# Designing a minibinder for an HD/PDEase domain-containing protein

The target, an HD/PDEase domain-containing protein from Bacteroidota: MDISKQNYLKRIAEYVVSLFDSKTTAELCYHNLEHTKAVVKNAAEMADFYRLKNKERFILLAAAWFHDTGQLFGPMDGHEKRGTFIMEQFLRSHKIDASIIVEINKAIMATEANTKPTNLIEDILRDSDVYHLGTKDFPQMDELVWKETEQRSGHIIPDKFQKSLDFLNKHCFYTAYCKDRLLTGKKANIEYLEGLIKAF

The starting minibinder: MTRRERRRRRRERFIEAFAEIFDSYMEEHEEYFEDGDDPESIDEVIKFLDGASKYLEKHYGDYDDDDDDDDDRYFY

Structure prediction before any mutation:
């Protein structure tokens, strides 16, 4: 099996796009195809920066494509594990080597918030998933994630700006790539949240 | 048993049920993937996943008894 062929990544992308096109509901206004595409794009840029070899690049980008597919088929809780089942079945059906599937599984599971990354691929994927924390897109993306959270849970989340601020204060980017590029923007976003909290 | 332990067990049961249903379907329909990515075969898998998801949400997915003691990992 030749995992360096861009045809396999294209097939993965087409499959995942089909899943999101078929299953994304109005509630999923943050964890949607646009989010997945952004994560893949961020991961690909870091793959290039770190000069990942073809196998590592395949593992990273496949994990990025699949990492949120479990959001489409069940509650928020456990979506990472459901995503690994969807990934495993698709890749086994395409005869992808079992050892590579295990590495992709591990990378998807590392997107669970209470885990710590254990290697560069996992570092990149975690930073790619929250890249927006350090960009000017953060205020809009933060509004979308809270809108989705309230719709899926069926109740209003009080003090959501404080919850976002607490998250940003605890968060640290793992890669030097993101630290060098995103810390100034993240500081600006912290100040933005602090300003909103003061106004209320 | 605590509310947090009950919620975790419901989530675990949902995940296990999803895996069992999905594995059985894929074993029964292995031929869908042997000759490439036929669009109609992909549509059948999507319809099955949608049906399985809706069934499991009725039986395991009601989270009105949320456990607010957990981390706020809903966000990102």
């Amino acid at each position: 099996m030749d995992i360096s062929k861009q045809n396999y990544l294209k097939r993965i992308a087409e499959y995942v796009v089909s899943l999101f096109d078929s299953k994304t509901t109005a509630e999923l206004c943050y964890h949607n195809l646009e989010h997945t595409k952004a994560v893949v794009k961020n991961a690909a840029e870091m793959a290039d920066f770190y000069r990942l070899k073809n196998k590592e690049r395949f593992i990273l980008l496949a994990a990025a494509w699949f990492h949120d597919t479990g959001q489409l088929f069940g509650p928020m809780d456990g979506h990472e594990k459901r995503g690994t089942f969807i990934m495993e079945q698709f890749l086994r059906s395409h005869k992808i080597d079992a050892s590579i599937i295990v590495e992709i599984n591990k990378a998807i599971m590392a997107t669970e918030a209470n885990t710590k990354p254990t290697n560069l691929i996992e570092d990149i994927l975690r930073d790619s998933d929250v890249y927006h924390l350090g960009t000017k897109d953060f205020p809009q993306m933060d509004e979308l994630v809270w809108k989705e959270t309230e719709q899926r849970s069926g109740h209003i989340i009080p003090d959501k700006f404080q919850k976002s601020l607490d998250f940003l204060n605890k968060h640290c980017f793992y890669t030097a790539y993101c630290k060098d590029r995103l810390l100034t923007g993240k500081k600006a976003n912290i100040e933005y949240l602090e300003g909103l909290i003061k106004a209320f | 048993m605590t509310r947090r332990e009950r919620r975790r067990r419901r989530r675990e049961r949902f995940i296990e049920a999803f895996a069992e249903i999905f594995d059985s379907y894929m074993e029964e329909h292995e031929e869908y993937f042997e000759d490439g990515d036929d669009p109609e075969s992909i549509d059948e898998v999507i319809k099955f996943l949608d049906g399985a998801s809706k069934y499991l949400e009725k039986h395991y997915g009601d989270y009105d008894d949320d456990d607010d003691d957990d981390d706020d990992r809903y966000f990102y």

All structures and binding changes here are computed predictions, not measurements.

## The binder's two helices

In the computational model, do p.Phe14Tyr, p.Ile15Phe and p.Asp64Tyr tighten or loosen the complex? They tighten it. In the binder's first helix, Phe15 keeps isoleucine's contacts with target Gly78 and Lys81, while Tyr14 only grazes target Pro75 and Arg82, where phenylalanine packed. In the second helix, Tyr64 reaches target Pro75, where aspartate had no steady partner. Covering proline with a ring may help, but the pose also shifts, so credit cannot be assigned. This mutant becomes the parent sequence.

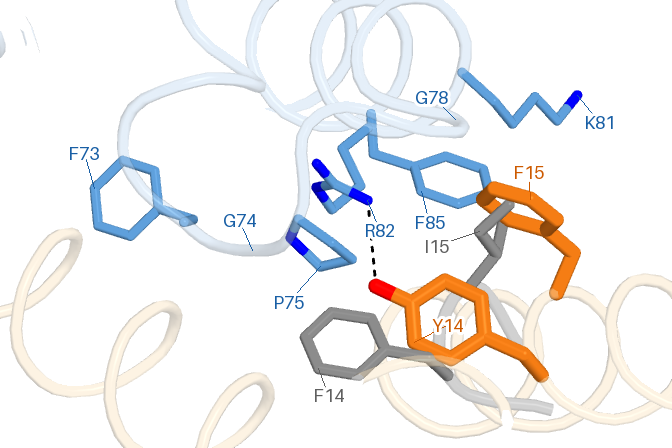
p.Ile15Phe and p.Phe14Tyr near target Pro75, Gly78, Lys81 and Arg82, with old side chains gray, new ones orange and target residues blue. Dashes in these pictures mark polar contacts in a single prediction; the text goes by what most predictions agree on, which may be fewer bonds.

Could p.Ala19Lys and p.Ser53Tyr weaken the predicted interaction? Yes, they likely weaken it. Lys19, in the first helix, leans on target Phe85, which alanine scarcely reached. Tyr53, in the second, trades serine's hydrogen bond to the backbone of target Phe73 for packing along that loop. Placing a charge against a hydrophobic ring may be costly. The parent sequence stays.

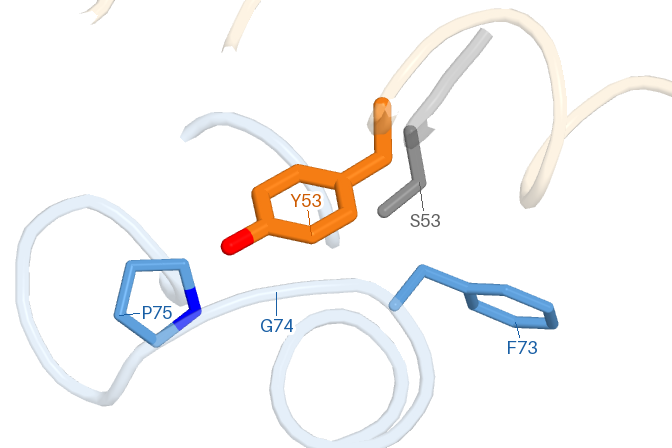
p.Ser53Tyr beside target Phe73, Gly74 and Pro75.

Assume p.Ile46Phe and p.Leu49Val were introduced. Is binding predicted to drop? Yes, sharply, and no reliable pose emerges. In the parent sequence's second helix, Ile46 rests on target Leu19 and Lys23, and Leu49 on target Phe73 and Ile86. Enlarging one side chain and shortening the other probably spoils a close hydrophobic fit.

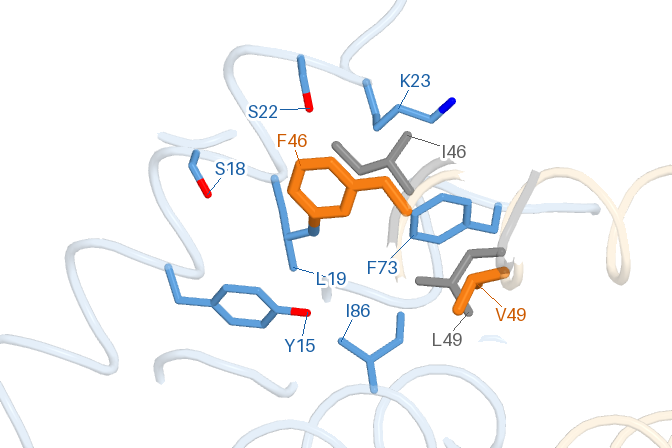
p.Ile46Phe and p.Leu49Val near target Leu19, Lys23, Phe73 and Ile86.

Do p.Tyr14Glu, p.Phe22Pro and p.Tyr63Trp tighten or loosen the modelled complex? They loosen it. The pose moves, and none of the new residues has a steady partner. Binder position 22 loses target Phe85, Glu88 and Gln89, and proline may also distort the first helix. Position 63, in the second helix, loses its hydrogen bonds to target Asp77.

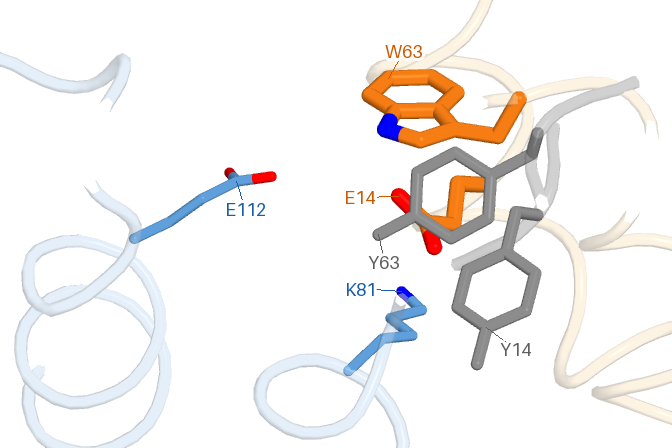
p.Tyr63Trp and p.Tyr14Glu near target Lys81 and Glu112, with the old binder laid onto the new pose.

Could p.Phe22Tyr, p.Phe33Trp and p.Tyr63Phe weaken the predicted interaction? Yes, they probably do. Binder Tyr22 retains only target Gln89, and Phe63 still touches target Asp77 but lacks a hydroxyl for hydrogen bonding. Trp33, late in the first helix, stays on target Ser93 and adds a backbone hydrogen bond to target Lys95. The losses apparently outweigh that gain.

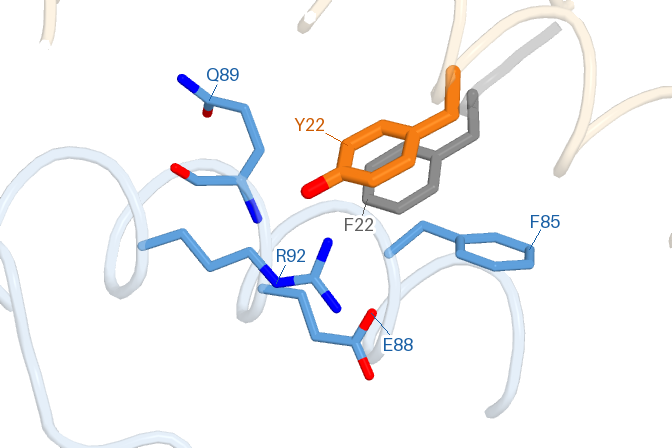
p.Phe22Tyr beside target Phe85, Glu88, Gln89 and Arg92.

## The tail and the helical faces

Assume p.Tyr74Asn and p.Phe75Tyr were introduced. Is binding predicted to drop? No, it should stay about level. In the binder's tail, Asn74 keeps target Phe167 but exchanges target Trp146 for Ala113. Tyr75 loses a backbone hydrogen bond to target His31 but picks up Trp146, so one ring may stand in for another. Neither mutation is kept.

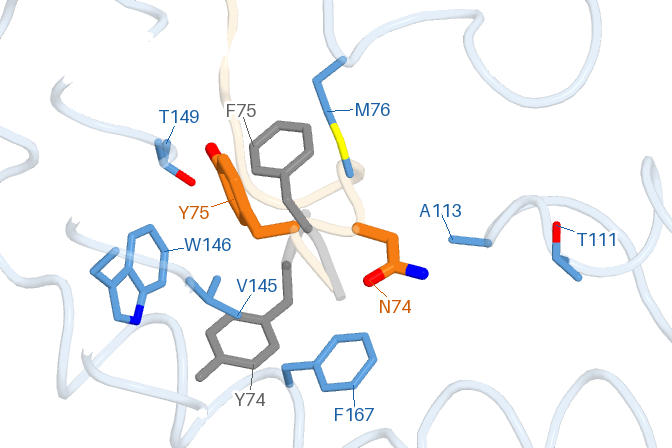
p.Tyr74Asn and p.Phe75Tyr among target Ala113, Trp146, Thr149 and Phe167.

Do p.Ile42Tyr and p.Asp50Met tighten or loosen the modelled complex? Neither; it is essentially unchanged. In the second helix, Tyr42 keeps target Tyr15 and Ser18 and swaps Leu19 for Phe90. Met50 gives up a salt bridge with target Lys23 and rests on target Ser22. New packing may offset the lost charge pair, and the parent sequence stays.

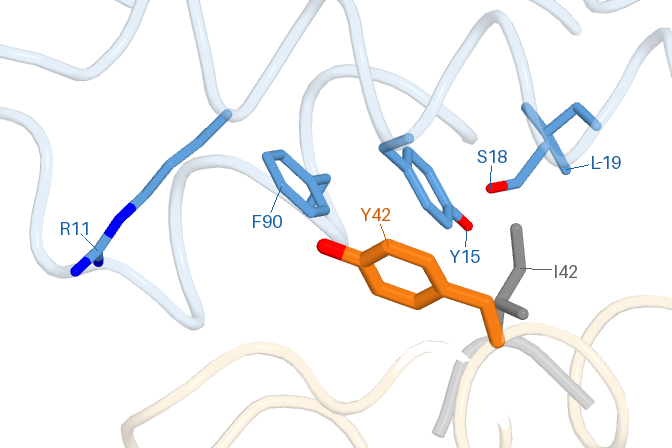
p.Ile42Tyr near target Tyr15, Ser18, Leu19 and Phe90.

Could p.Met26Lys, p.Ser53Tyr and p.Tyr74Asn weaken the predicted interaction? Yes, severely. In the first helix, Met26 packed against target Gln89 and Arg92, whereas Lys26 brings a positive charge close to that arginine. Binder Tyr53 again loses the bond to target Phe73, and Asn74 again leaves target Trp146. Repulsion is a plausible cause, though it is not tested alone.

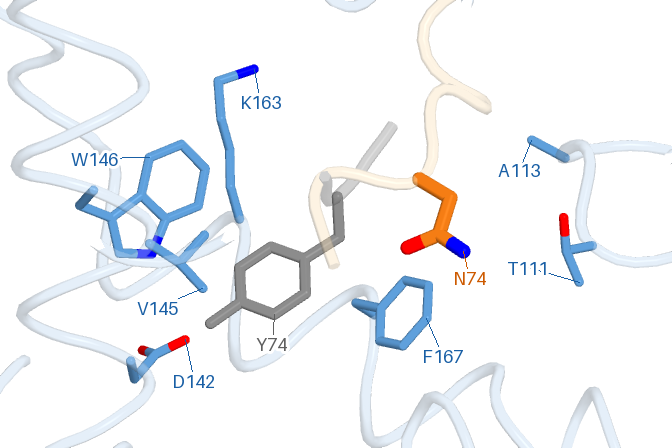
p.Tyr74Asn near target Ala113, Trp146 and Phe167.

Assume p.Phe15Thr, p.Tyr64Phe and p.Asp67Asn were introduced. Is binding predicted to drop? Yes, steeply, leaving no trustworthy pose. Threonine may be too small to cover target Gly78 and Lys81 as binder Phe15 does. The other changes look milder: position 64 keeps a ring, and Asp67, in the tail, only brushed target His155.

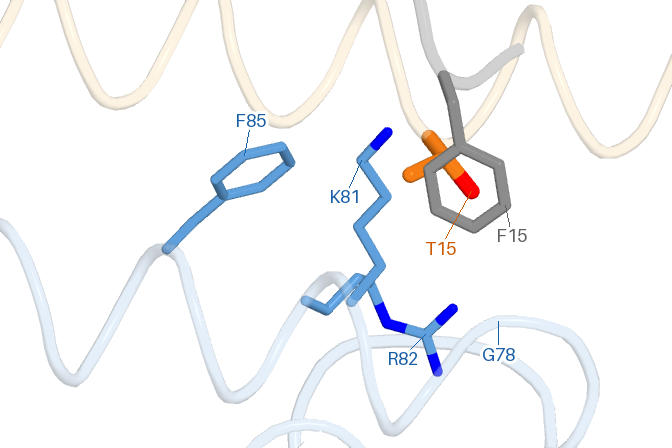
p.Phe15Thr beside target Gly78, Lys81, Arg82 and Phe85.

Do p.Met26Leu, p.Phe33Asp and p.Asp67Ser tighten or loosen the modelled complex? Neither, to any clear degree. Binder Leu26 holds target Gln89 but not Arg92, Asp33 leaves target Ser93 and just reaches Lys95, and Ser67 has no steady partner. The ring at 33 seems dispensable here. None of these is carried forward.

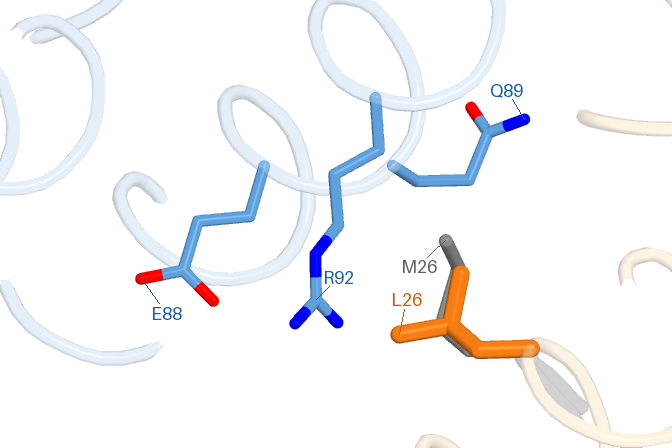
p.Met26Leu beside target Glu88, Gln89 and Arg92.

Could p.Glu30Asn and p.Ser53Tyr weaken the predicted interaction? Unlikely; it should stay similar. Position 30, in the first helix, has no steady target contact either way. Binder Tyr53 replaces the hydrogen bond to target Phe73 with packing on that residue. This tyrosine can therefore be tolerated, and may not explain the earlier declines by itself. The parent sequence stays.

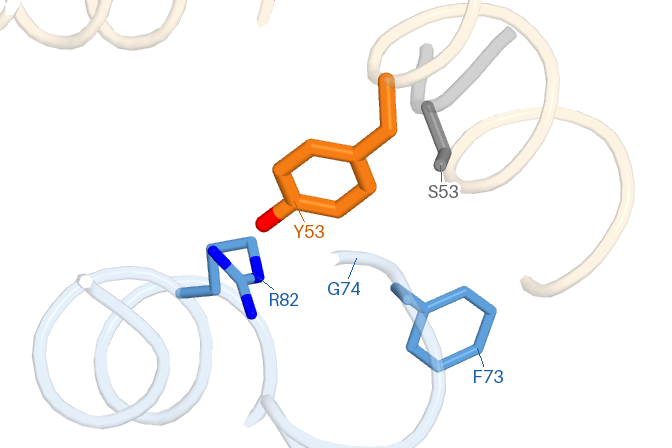
p.Ser53Tyr near target Phe73, Gly74 and Arg82.

Assume p.Ile46Glu and p.Tyr63Arg were introduced. Is binding predicted to drop? Yes, greatly, with no dependable pose. Glutamate would put a charge where binder Ile46 meets target Leu19. Arginine could in principle pair with target Asp77, but may not reproduce the hydrogen bonds of binder Tyr63. Both positions seem sensitive to shape as well as charge.

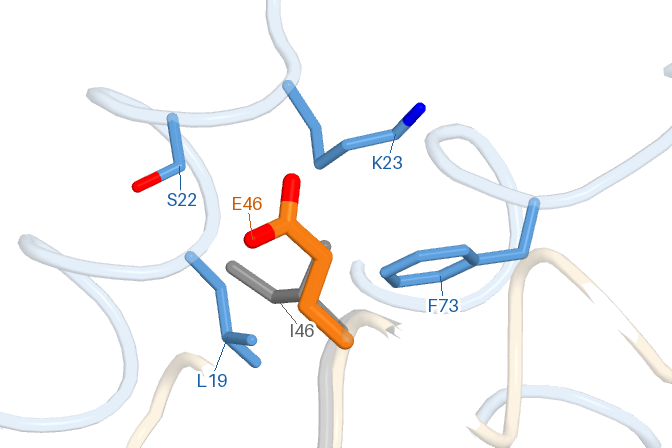
p.Ile46Glu near target Leu19, Ser22, Lys23 and Phe73, with the mutant laid onto the parent sequence's pose.

## Around target Arg82, Phe85 and Trp146

Do p.Phe18Leu and p.Met26Leu tighten or loosen the modelled complex? They tighten it. Both first-helix positions keep their target partners: Arg82 and Phe85 for Leu18, Gln89 and Arg92 for Leu26. Nearby, binder Tyr14 settles onto target Arg82 and Ala19 onto target Phe85. The smaller Leu18 may let the helix sit closer, though neither mutation is isolated. This mutant becomes the parent sequence.

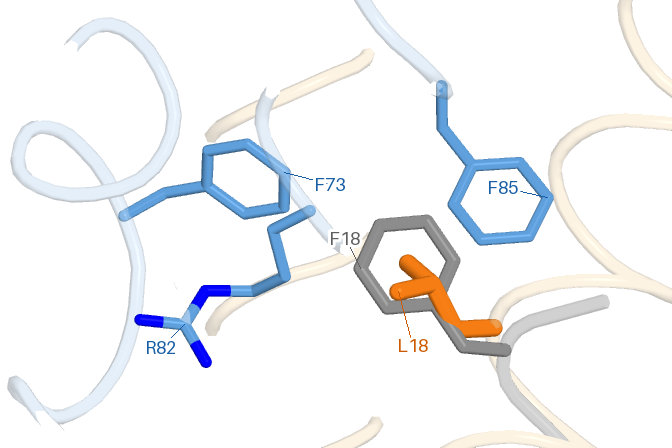
p.Phe18Leu beside target Phe73, Arg82 and Phe85.

Could p.Leu26Phe, p.Ile42Ala and p.Phe75Trp weaken the predicted interaction? Unlikely; they should strengthen it. Binder Phe26 offers a flat ring to target Gln89 and Arg92, while Ala42 retains only target Tyr15. Trp75 leaves target Trp146, Ser164 and Phe167 to pack against Met76 and Asp77, and its backbone bonds to target His31. Binder Tyr25 also gains a hydrogen bond to target Gln89. Any of these may contribute, and all three mutations enter the parent sequence.

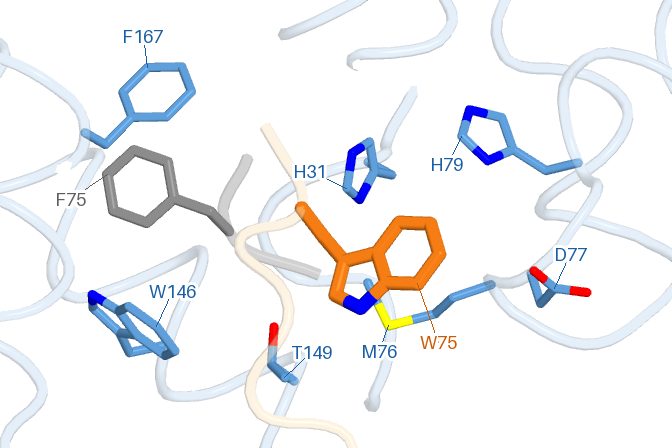
p.Phe75Trp among target His31, Met76, Asp77, Trp146 and Phe167.

Assume p.Leu18Phe, p.Ser53Tyr and p.Asp69Phe were introduced. Is binding predicted to drop? Yes, by a wide margin. Binder Phe18 keeps leucine's partners, Tyr53 forfeits the bond to target Phe73, and Phe69 gives the tail new contacts with target Thr149, Ser153 and Ile157. However, the pose shifts, and binder Tyr14 and Tyr25 lose their holds on target Arg82 and Gln89. The added bulk may unseat the helices.

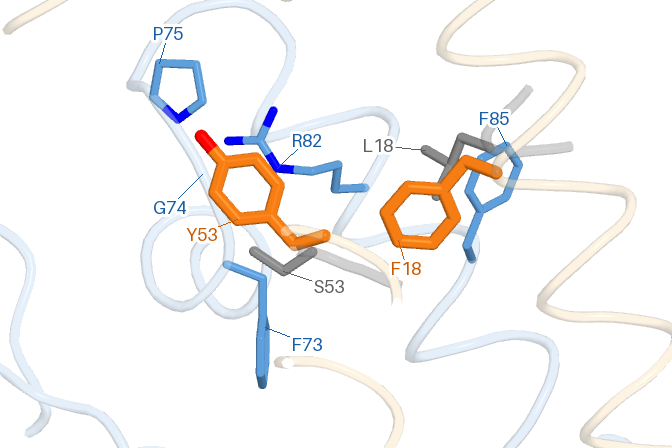
p.Ser53Tyr and p.Leu18Phe near target Phe73, Pro75, Arg82 and Phe85.

Do p.Arg11Ser, p.Ala19Lys and p.Phe26Met tighten or loosen the modelled complex? They loosen it drastically, and the binder's placement becomes uncertain. Serine cannot form the salt bridge that Arg11, in the first helix, makes with target Asp77. Lysine again adds charge at the position facing target Phe85. Methionine at 26 served in earlier designs, so the other two mutations are likelier causes.

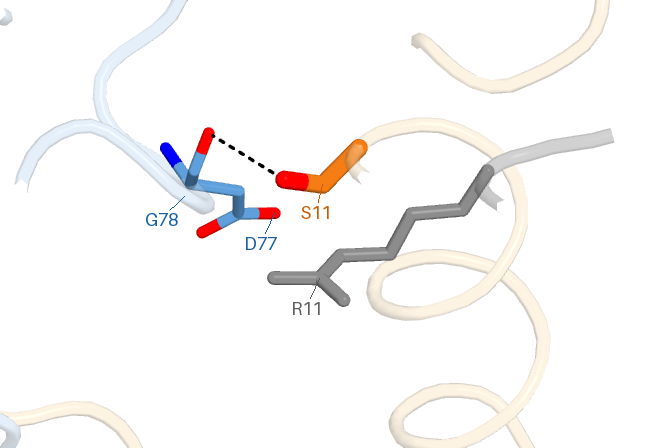
p.Arg11Ser beside target Asp77 and Gly78.

Could p.Tyr14Asp, p.Asp70Glu and p.Tyr74Thr weaken the predicted interaction? Yes, very substantially, and no credible pose is found. Aspartate removes the ring that binder Tyr14 lays on target Arg82, while tail residue Asp70 had no steady partner. Binder Tyr74 now hydrogen-bonds to target Asp142 and Ser164 and packs on Trp146, Lys163 and Phe167. Although asparagine was once tolerated there, threonine is probably too short to fill this expanded role.

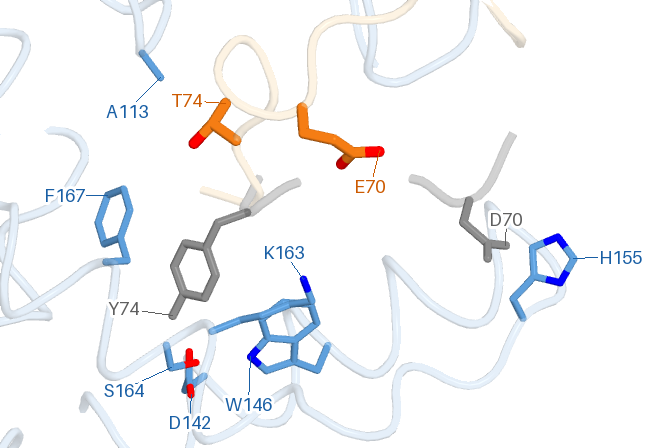
p.Tyr74Thr and p.Asp70Glu near target Asp142, Trp146, Lys163, Ser164 and Phe167.

## What the target wants

The best design carries p.Phe14Tyr, p.Ile15Phe, p.Phe18Leu, p.Met26Phe, p.Ile42Ala, p.Asp64Tyr and p.Phe75Trp. Its modelled interface is confident, and it is predicted to bind far better than the starting design.

Its sequence: MTRRERRRRRRERYFEALAEIFDSYFEEHEEYFEDGDDPESADEVIKFLDGASKYLEKHYGDYYDDDDDDDDRYWY

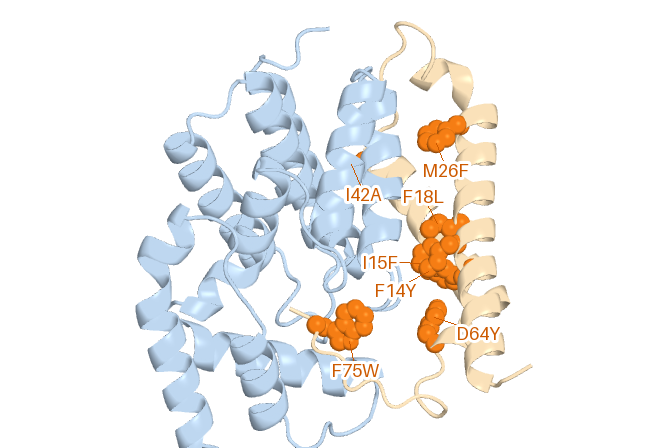
The final complex, with the target pale blue, the binder pale orange and side chains that differ from the start as orange spheres.

The predictions favor a largely hydrophobic first helix lying along target Gly78 to Arg92, with rings at binder positions 14, 15, 22 and 26, leucine at 18 and a small alanine at 19. In the second helix they favor aliphatic Ile46 and Leu49 against target Leu19, Phe73 and Ile86, and a ring at 64 over target Pro75. Binder Arg11 and Tyr63 supply a charge and a hydroxyl to target Asp77. In the tail, aromatic Tyr74, Trp75 and Tyr76 carry the contacts, with both tyrosines hydrogen-bonding to target Asp142. Binder positions 30, 33, 42 and 50 appear more forgiving.

Because the mutations come in groups, the cautions are inferences. The predictions disfavor lysine at binder positions 19 and 26, acids at 14 and 46, proline at 22, much smaller side chains at 11 and 15, and replacing Ile46 or Tyr63. Tyrosine at 53 never appears in an improved mutant, and extra contacts do not appear to pay when they displace existing ones.